Replacing residues in a minibinder against a metal-dependent transcriptional regulator

One aspartate stands out on the target's surface: an acidic side chain beside an arginine, at the edge of a patch that is mostly greasy. The target is a metal-dependent transcriptional regulator from Lachnospiraceae, and the sequence used here may be only one of its domains.

Target sequence: MNITVSKENYLKAILHLKTKNGHVRAVDVAVALGVKKPSVSIAFRKLASGNLIRVHENHEVDLTENGYAIASKINDSYVTFKQFLCSIGVPEEVAEHDACRIEHYLSPESIKGIRGIMTRTAE

Starting binder, 65 residues: QNLLEFFKSPSEAIEAMKEIRKVLIEPFEEELKKNPDLSAETRESMSSILRNLRKFARKLEKEAQ

The two are predicted to dock like this:
Amino acid sequence: MNITVSKENYLKAILHLKTKNGHVRAVDVAVALGVKKPSVSIAFRKLASGNLIRVHENHEVDLTENGYAIASKINDSYVTFKQFLCSIGVPEEVAEHDACRIEHYLSPESIKGIRGIMTRTAE
Amino acid sequence: QNLLEFFKSPSEAIEAMKEIRKVLIEPFEEELKKNPDLSAETRESMSSILRNLRKFARKLEKEAQ
């Protein structure tokens, strides 16, 4: 099966691996996303040309400031919205499914509002 | 955490309902109406989310009475 992995999913994977291990290489991303290494190489060239990552001479990869902002926002939005859906009674499996599909359409204002509601009720 | 159990006053439930309508329901309704490029899968998920949000908003409304 040929899986097309979005730019945002690559950035998310890089962020996760960097946080967990302190360093990231293409092989680590390929394993994490379940894609072949040539696909990762192609994606990395596109991401680097867009100033979202840096590929170093030792083949380690870092997020630029712009890449980090994108990765953090997407992951943060997904987790926040999934938790919100669960809190209003949506089964977790459905919440994961739906949150994943709409995460790119959540505005910063929507996420801020959701967090305000969830934080206030947790008191 | 069951969000419904934490609204201890009618005014808190009403404010939460207004916020949900403003930041989720209305923007998703507009997206479904105005964006022809949404995939069928995304439309299905947004519609599912809207059904659950509307159901929750009605529960908040009953709690406020």
């Amino acid at each position: 099966m040929n899986i097309t992995v979005s730019k945002e999913n690559y950035l998310k994977a890089i962020l996760h691996l960097k946080t967990k291990n302190g360093h990231v290489r293409a092989v680590d991303v390929a394993v994490a996303l379940g894609v072949k290494k040539p696909s990762v190489s192609i994606a990395f060239r596109k991401l680097a040309s867009g100033n979202l990552i840096r590929v170093h001479e030792n083949h380690e990869v870092d997020l630029t400031e712009n890449g980090y902002a994108i990765a953090s926002k997407i992951n943060d939005s997904y987790v926040t919205f999934k938790q919100f859906l669960c809190s209003i009674g949506v089964p977790e499996e459905v919440a994961e499914h739906d949150a994943c599909r709409i995460e790119h359409y959540l505005s910063p204002e929507s996420i801020k509002g959701i967090r305000g509601i969830m934080t206030r009720t947790a008191e | 955490q069951n969000l419904l159990e934490f609204f201890k006053s009618p005014s808190e439930a009403i404010e939460a309902m207004k916020e949900i309508r403003k930041v989720l329901i209305e923007p998703f309704e507009e997206e479904l109406k105005k964006n022809p490029d949404l995939s069928a899968e995304t439309r299905e998920s947004m519609s599912s989310i809207l059904r659950n949000l509307r159901k929750f908003a009605r529960k908040l409304e009953k709690e406020a009475q």

Every structure and every effect on binding described here is computed; nothing has been measured. The aspartate is the target's Asp98, with Arg101 and Ile102 close by. In the starting design, Ser45 on the binder's helix 3 hydrogen-bonds to Asp98. Around it, greasy binder residues on helices 2 and 3 meet the target's Phe81, Phe84, Leu85, Ile102, Ile114 and Ile117. Each mutant below is built from the best design so far, and its replacements are carried forward only if it becomes the new best.

The first mutant combines F6Y, N35A, S45P and L53Y. In the starting design, Phe6 on helix 1 touches the target's Thr121, Asn35 in a loop lies near Tyr105, Ser45 bonds to Asp98, and Leu53 on helix 3 rests against Phe84. Together the replacements are predicted to be strongly harmful, so the starting design stays the best. The model finds no reliable placement for this mutant, which leaves no new contacts to read. Proline fits poorly inside a helix, a likely part of the problem.

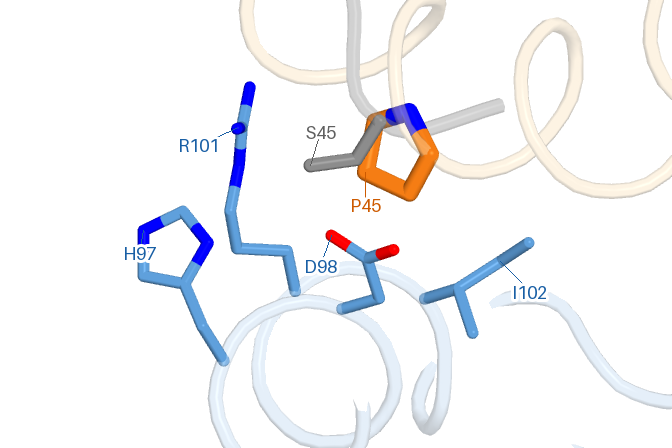
The S45P replacement near the target's His97, Asp98, Arg101 and Ile102, with the old side chain in gray, the new one in orange and the target's residues in blue. Each close-up shows one of several predicted models, with close polar atoms joined by dashes; some don't hold up in repeat predictions, and the text doesn't count them.

Next come L24R, L38F, E41R and S45A. Leu24, on helix 2, sits among the target's Phe81, Phe84 and Ile114; Leu38, in a loop, touches Tyr105; Glu41, on helix 3, lies against Arg101; Ser45 holds Asp98. This mutant too is predicted to be strongly harmful, and the best design so far is unchanged. Its position on the target cannot be trusted. One plausible reason is that arginine at 24 puts a charge among greasy residues.

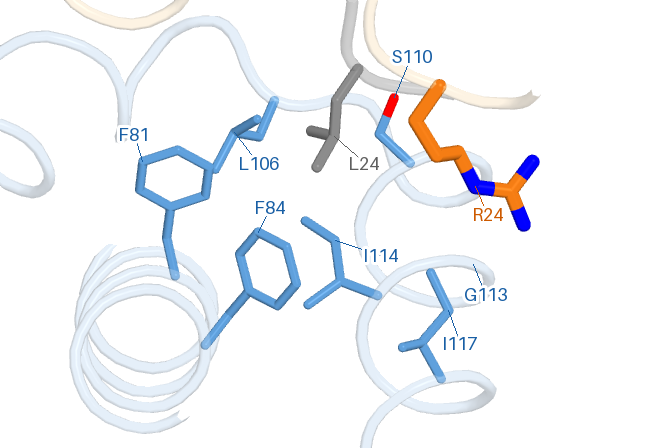
The L24R replacement near the target's Phe81, Phe84, Ile114 and Ile117.

Another mutant carries L24K, E31F, E41Y and M46F. Leu24 and Glu41 have the roles just described, Glu31 on helix 2 touches Tyr105, and Met46 on helix 3 touches Ile102 and Tyr105. A large loss is predicted here, and nothing is carried forward. Again the modelled complex is too uncertain to show contacts. Tyrosine at 41 gives up a negative charge beside Arg101, which may contribute.

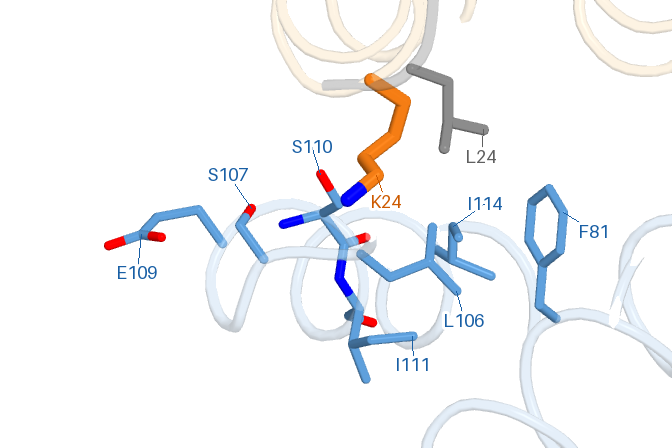
The L24K replacement, laid onto the earlier design's pose, near the target's Phe81, Leu106, Ser110 and Ile114.

The following mutant joins L24Y, N52T, L53A and F56M. Besides Leu24 and Leu53, it alters two more helix 3 residues: Asn52, which touches the target's Val90, and Phe56, which covers Ile88. The set is predicted to be strongly harmful, and the starting design remains the one to beat. No dependable pose emerges. Alanine at 53 is much smaller than leucine and probably fills less of the space by Phe84, but the four effects cannot be separated.

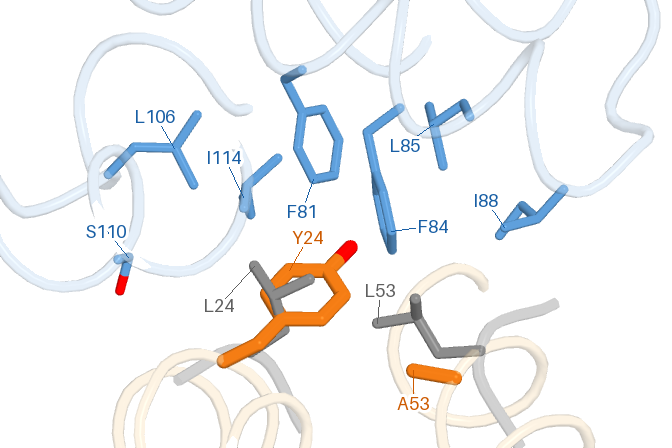
The L24Y and L53A replacements near the target's Phe81, Phe84, Ile88 and Ile114.

A smaller mutant pairs V23T with L53A. Val23, on helix 2, touches Ser110 and hydrogen-bonds to it through the binder's own backbone; Leu53 rests against Phe84. The pair is predicted to be harmful, though less severely than the mutants before it, and it is set aside. Thr23 keeps both contacts with Ser110, while Ala53 loses Phe84 and only grazes Ile88, and Leu24 lets go of Ile114. Lost greasy contact is the likely cause, though the pair was not tested apart.

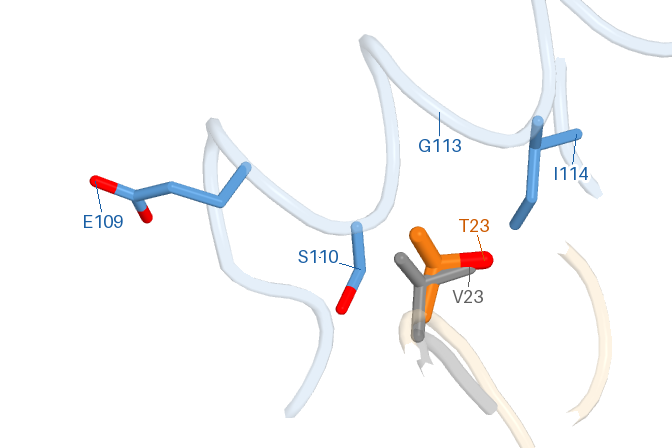
The V23T replacement near the target's Glu109, Ser110, Gly113 and Ile114.

V23Y and I49T come together next. Val23 is as before; Ile49, on helix 3, touches Phe81, Leu85, Asp98 and Ile102. This mutant is predicted to be helpful and becomes the best design so far, so both replacements are kept. Tyr23 reaches Glu109 and Gly113 while the backbone bond to Ser110 survives. Thr49 keeps Phe81 and Ile102 but gives up Leu85 and Asp98. Elsewhere, Glu19 gains a salt bridge with Arg120 and Phe7 also touches that arginine, while Ser48 loses its hydrogen bond to Asp98. The wider reach of tyrosine may help, but neither replacement can claim the gain alone.

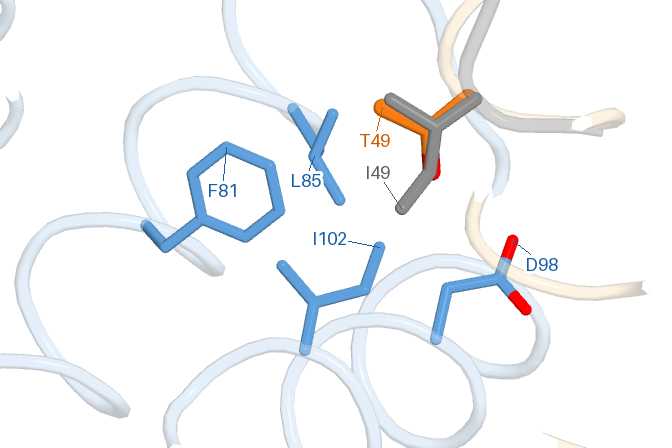
The I49T replacement near the target's Phe81, Leu85, Asp98 and Ile102.

From this new best, a mutant takes F6L, Y23L, S45D and L53M. Phe6 now touches Ser87 and Thr121 and shares a backbone-to-backbone hydrogen bond with Ala122; Tyr23, Ser45 and Leu53 hold the contacts already described, with Ser45 also touching Ile102. The prediction is strongly harmful, and the best design so far stands. The model gives no usable placement. Aspartate at 45 would set a negative charge near the negative Asp98, a likely source of repulsion.

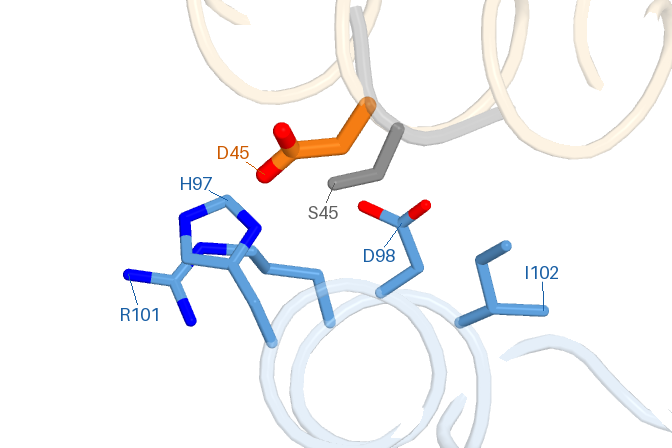
The S45D replacement, laid onto the earlier design's pose, near the target's His97, Asp98, Arg101 and Ile102.

The next mutant contains E15D, L24K, E41K and F56L. Glu15 on helix 2 touches Arg120, Leu24 touches Phe84 and Ile114, Glu41 now forms a salt bridge with Arg101, and Phe56 covers Ile88. Once more the replacements are predicted to be strongly harmful, and none is kept. Without a settled pose, the contacts explain little. Lysine at 41 would place like charges together beside Arg101, which probably does not help.

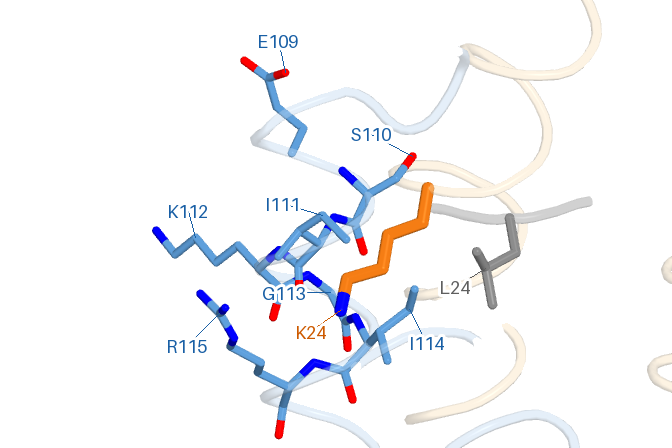
The L24K replacement, laid onto the earlier design's pose, near the target's Ser110, Gly113 and Ile114.

E41Q and T49L follow as a pair. Glu41 bridges to Arg101, and Thr49 touches Phe81 and Ile102. Their combined effect is predicted to be strongly harmful, leaving the best design so far in place. This time the pose is readable: Gln41 still touches Arg101 but has no salt bridge, and Leu49 trades Phe81 for Leu85. Ser45 loses Arg101 and Ile102, and Phe7 loses Arg120. Loss of the charge pairing is a reasonable partial explanation.

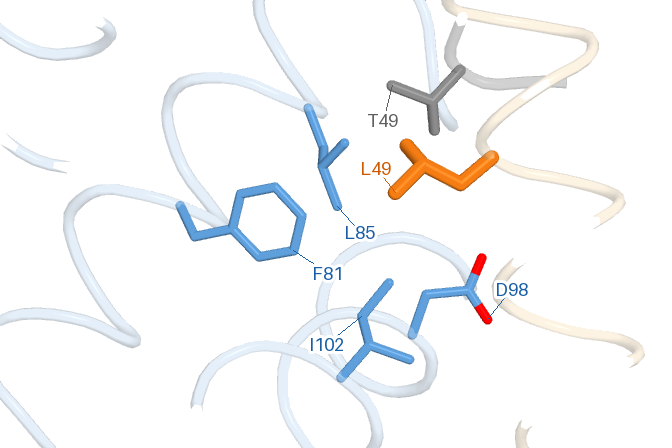
The T49L replacement near the target's Phe81, Leu85, Asp98 and Ile102.

A further mutant brings K8Q, F28W, T49L and F56V. Lys8, in a loop, hydrogen-bonds to the backbone of Thr119 and touches Arg120 and Thr121, with a backbone-to-backbone bond to Arg120 as well. Phe28, on helix 2, lies among Phe81, Ile102 and Leu106. Thr49 and Phe56 are as before. The mutant is predicted to be strongly harmful and is dropped. Its pose is unreliable. Tryptophan is larger than phenylalanine and may not fit that greasy site.

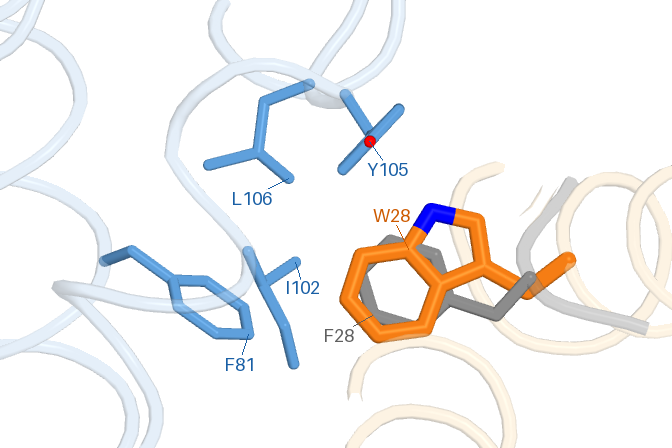
The F28W replacement near the target's Phe81, Ile102, Tyr105 and Leu106.

E12R, E15I, E19D and I20L all fall on helix 2. Glu12 and Glu19 form salt bridges with Arg120, Glu15 touches it, and Ile20 rests on Phe84 and Ile117. As a set they are predicted to be harmless, about level with the best design so far, which is retained. Arg12 makes no lasting contact and Ile15 only brushes Arg120, yet Asp19 keeps its salt bridge and Leu20 keeps Phe84. Leu3 and Phe7 pick up new contacts, which may offset the losses.

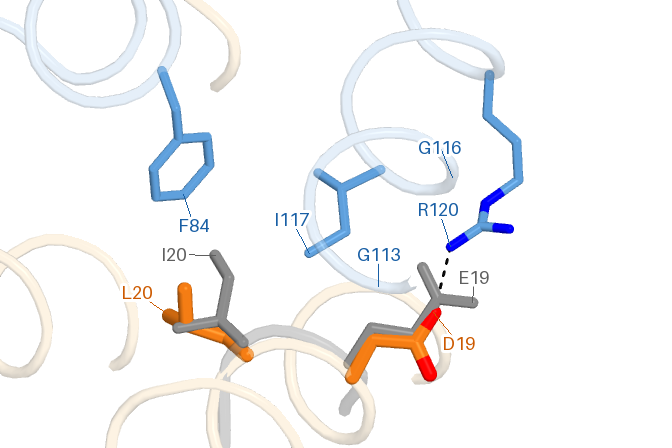
The E19D and I20L replacements near the target's Phe84, Ile117 and Arg120.

Now E12D joins F56Y. Glu12 pairs with Arg120, and Phe56 covers Ile88. The prediction is again harmless, with no clear change, so the pair is not carried forward. Asp12 keeps the salt bridge and Tyr56 still covers Ile88, although Phe6 loses Thr121. Retained charge and retained aromaticity probably account for the small effect.

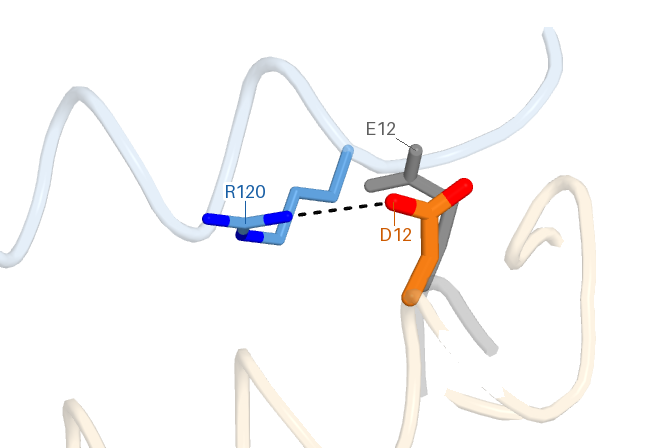
The E12D replacement near the target's Arg120.

E5Q and F7Y alter the binder's first turn and the loop after it. Glu5 lies close to Ala122 without firm contact, and Phe7 touches Arg120 and Thr121. Little change is predicted, so these replacements are harmless but not kept. Gln5 and Tyr7 both lie only loosely near Thr121, and the contact with Arg120 is gone. The contacts alone do not explain why that loss costs so little.

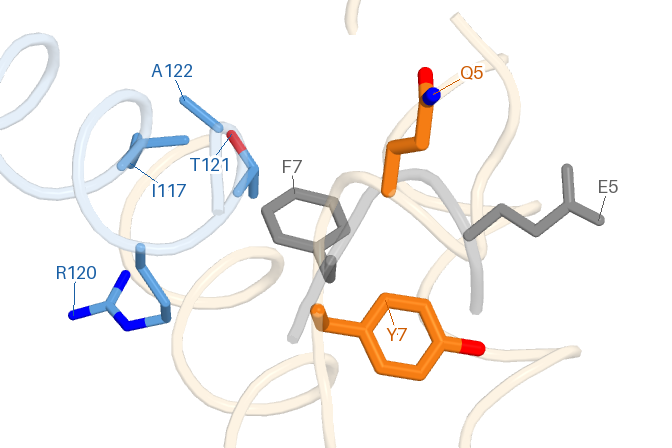
The F7Y and E5Q replacements near the target's Arg120, Thr121 and Ala122.

A16S and S45K make up the next mutant. Ala16, on helix 2, lies loosely near Ile117 and Arg120, while Ser45 bonds to Asp98 and touches Arg101 and Ile102. Together they are predicted to be strongly harmful, and the best design so far is unchanged. The complex is not modelled with any certainty. Lysine could attract Asp98 but would also be near the positive Arg101, and it is far bulkier than serine.

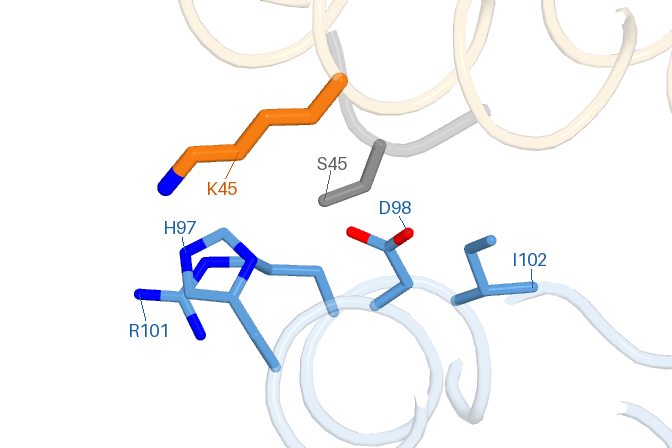
The S45K replacement, laid onto the earlier design's pose, near the target's His97, Asp98, Arg101 and Ile102.

In the following mutant, N35R and S48H change two residues at the margin. Asn35 is loosely near Tyr105, and Ser48 on helix 3 is loosely near Asp98. The pair is predicted to be harmless, roughly equal to the best design so far, and is left behind. Arg35 gains firm contact with Tyr105 and His48 hydrogen-bonds to Asp98, but Glu31 loses Tyr105. That loss may cancel part of the gain.

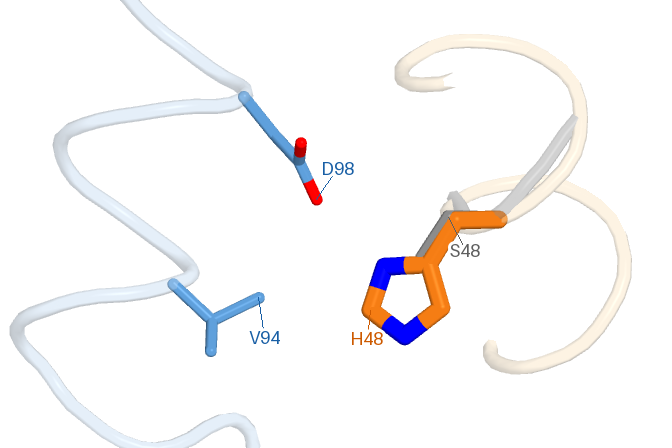
The S48H replacement near the target's Val94 and Asp98.

F28Y and F56K replace two aromatic residues. Phe28 lies among Phe81, Ile102 and Leu106, and Phe56 covers Ile88. The result is predicted to be strongly harmful, and neither replacement is kept. No trustworthy pose remains. Both changes bring polarity to greasy surroundings, a likely cost, though their shares are unknown.

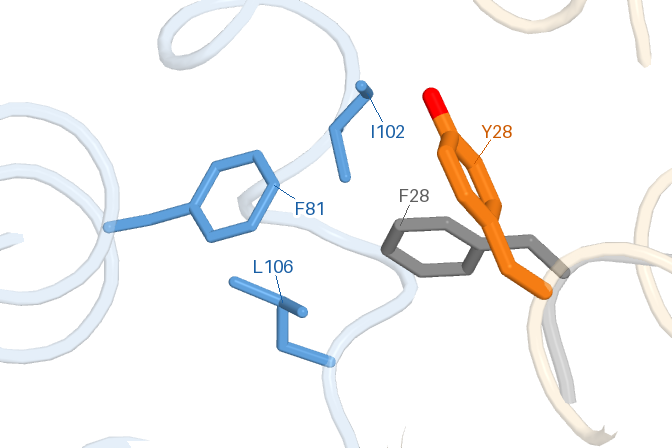
The F28Y replacement, laid onto the earlier design's pose, near the target's Phe81, Ile102 and Leu106.

One more mutant combines F6K, E19D, N52H and F56Y. Phe6 touches Ser87 and Thr121 and has its backbone bond to Ala122, Glu19 bridges to Arg120, Asn52 touches Val90, and Phe56 covers Ile88. The set is predicted to be helpful, and all four replacements enter the new best design. Lys6 gives up the side-chain contacts but keeps the backbone bond; Asp19, His52 and Tyr56 keep their predecessors' contacts. The contacts do not explain the gain. E19D and F56Y each appeared earlier in mutants of little effect, so F6K and N52H are the newer ingredients, but nothing isolates them.

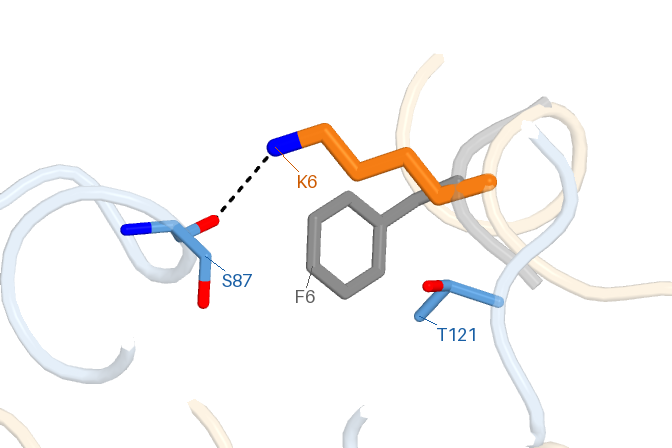
The F6K replacement near the target's Ser87 and Thr121.

That mutant is the best design overall, predicted to bind better than the starting design. It differs from the start by F6K, E19D, V23Y, I49T, N52H and F56Y.

Final design: QNLLEKFKSPSEAIEAMKDIRKYLIEPFEEELKKNPDLSAETRESMSSTLRHLRKYARKLEKEAQ

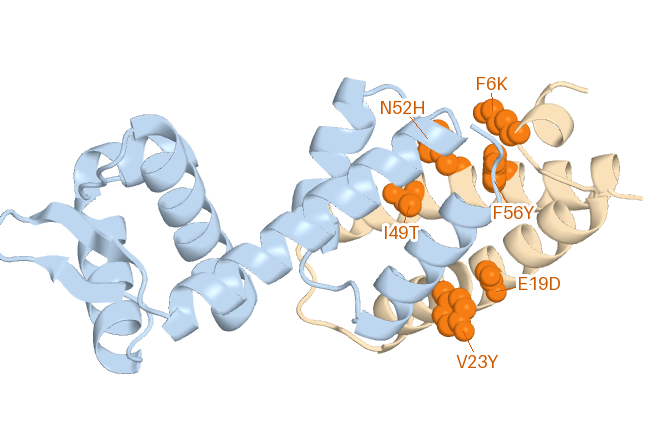
The whole final complex, with the target in pale blue, the binder in pale orange and the side chains that differ from the start shown as orange spheres.

What does this target want from a binder? The predictions favor a greasy center with charge pairing around it. Leu24, Phe28 and Leu53 serve the patch of Phe81, Phe84, Ile102, Leu106 and Ile114. Every mutant that changes one of them is predicted to be worse, though always alongside other replacements, so keeping them is the cautious choice. Position 20 appears to tolerate isoleucine or leucine.

At Asp98, a small serine at 45 is favored: proline, alanine, aspartate and lysine all appear only in strongly harmful mutants, never alone. Position 49 favors threonine over leucine in the mutants seen, again without isolation. Glu41 suits Arg101, and its replacement by arginine, tyrosine, lysine or glutamine always accompanies a large predicted loss.

Near Arg120, an acid at 19 is worth keeping, and aspartate serves as well as glutamate in the contacts. Position 12 is more forgiving, since even arginine appears in a harmless mutant. Tyrosine at 23 belongs to a helpful pair. At 56, beside Ile88, an aromatic side chain is favored; methionine, leucine, valine and lysine occur only in harmful mixtures. Position 6 can be lysine while its backbone bond persists.

What to avoid, then, is charge in the greasy center, positive charge facing Arg101, and any change to Ser45 without a strong reason. These remain computed preferences, and only experiment can show whether any of these designs binds.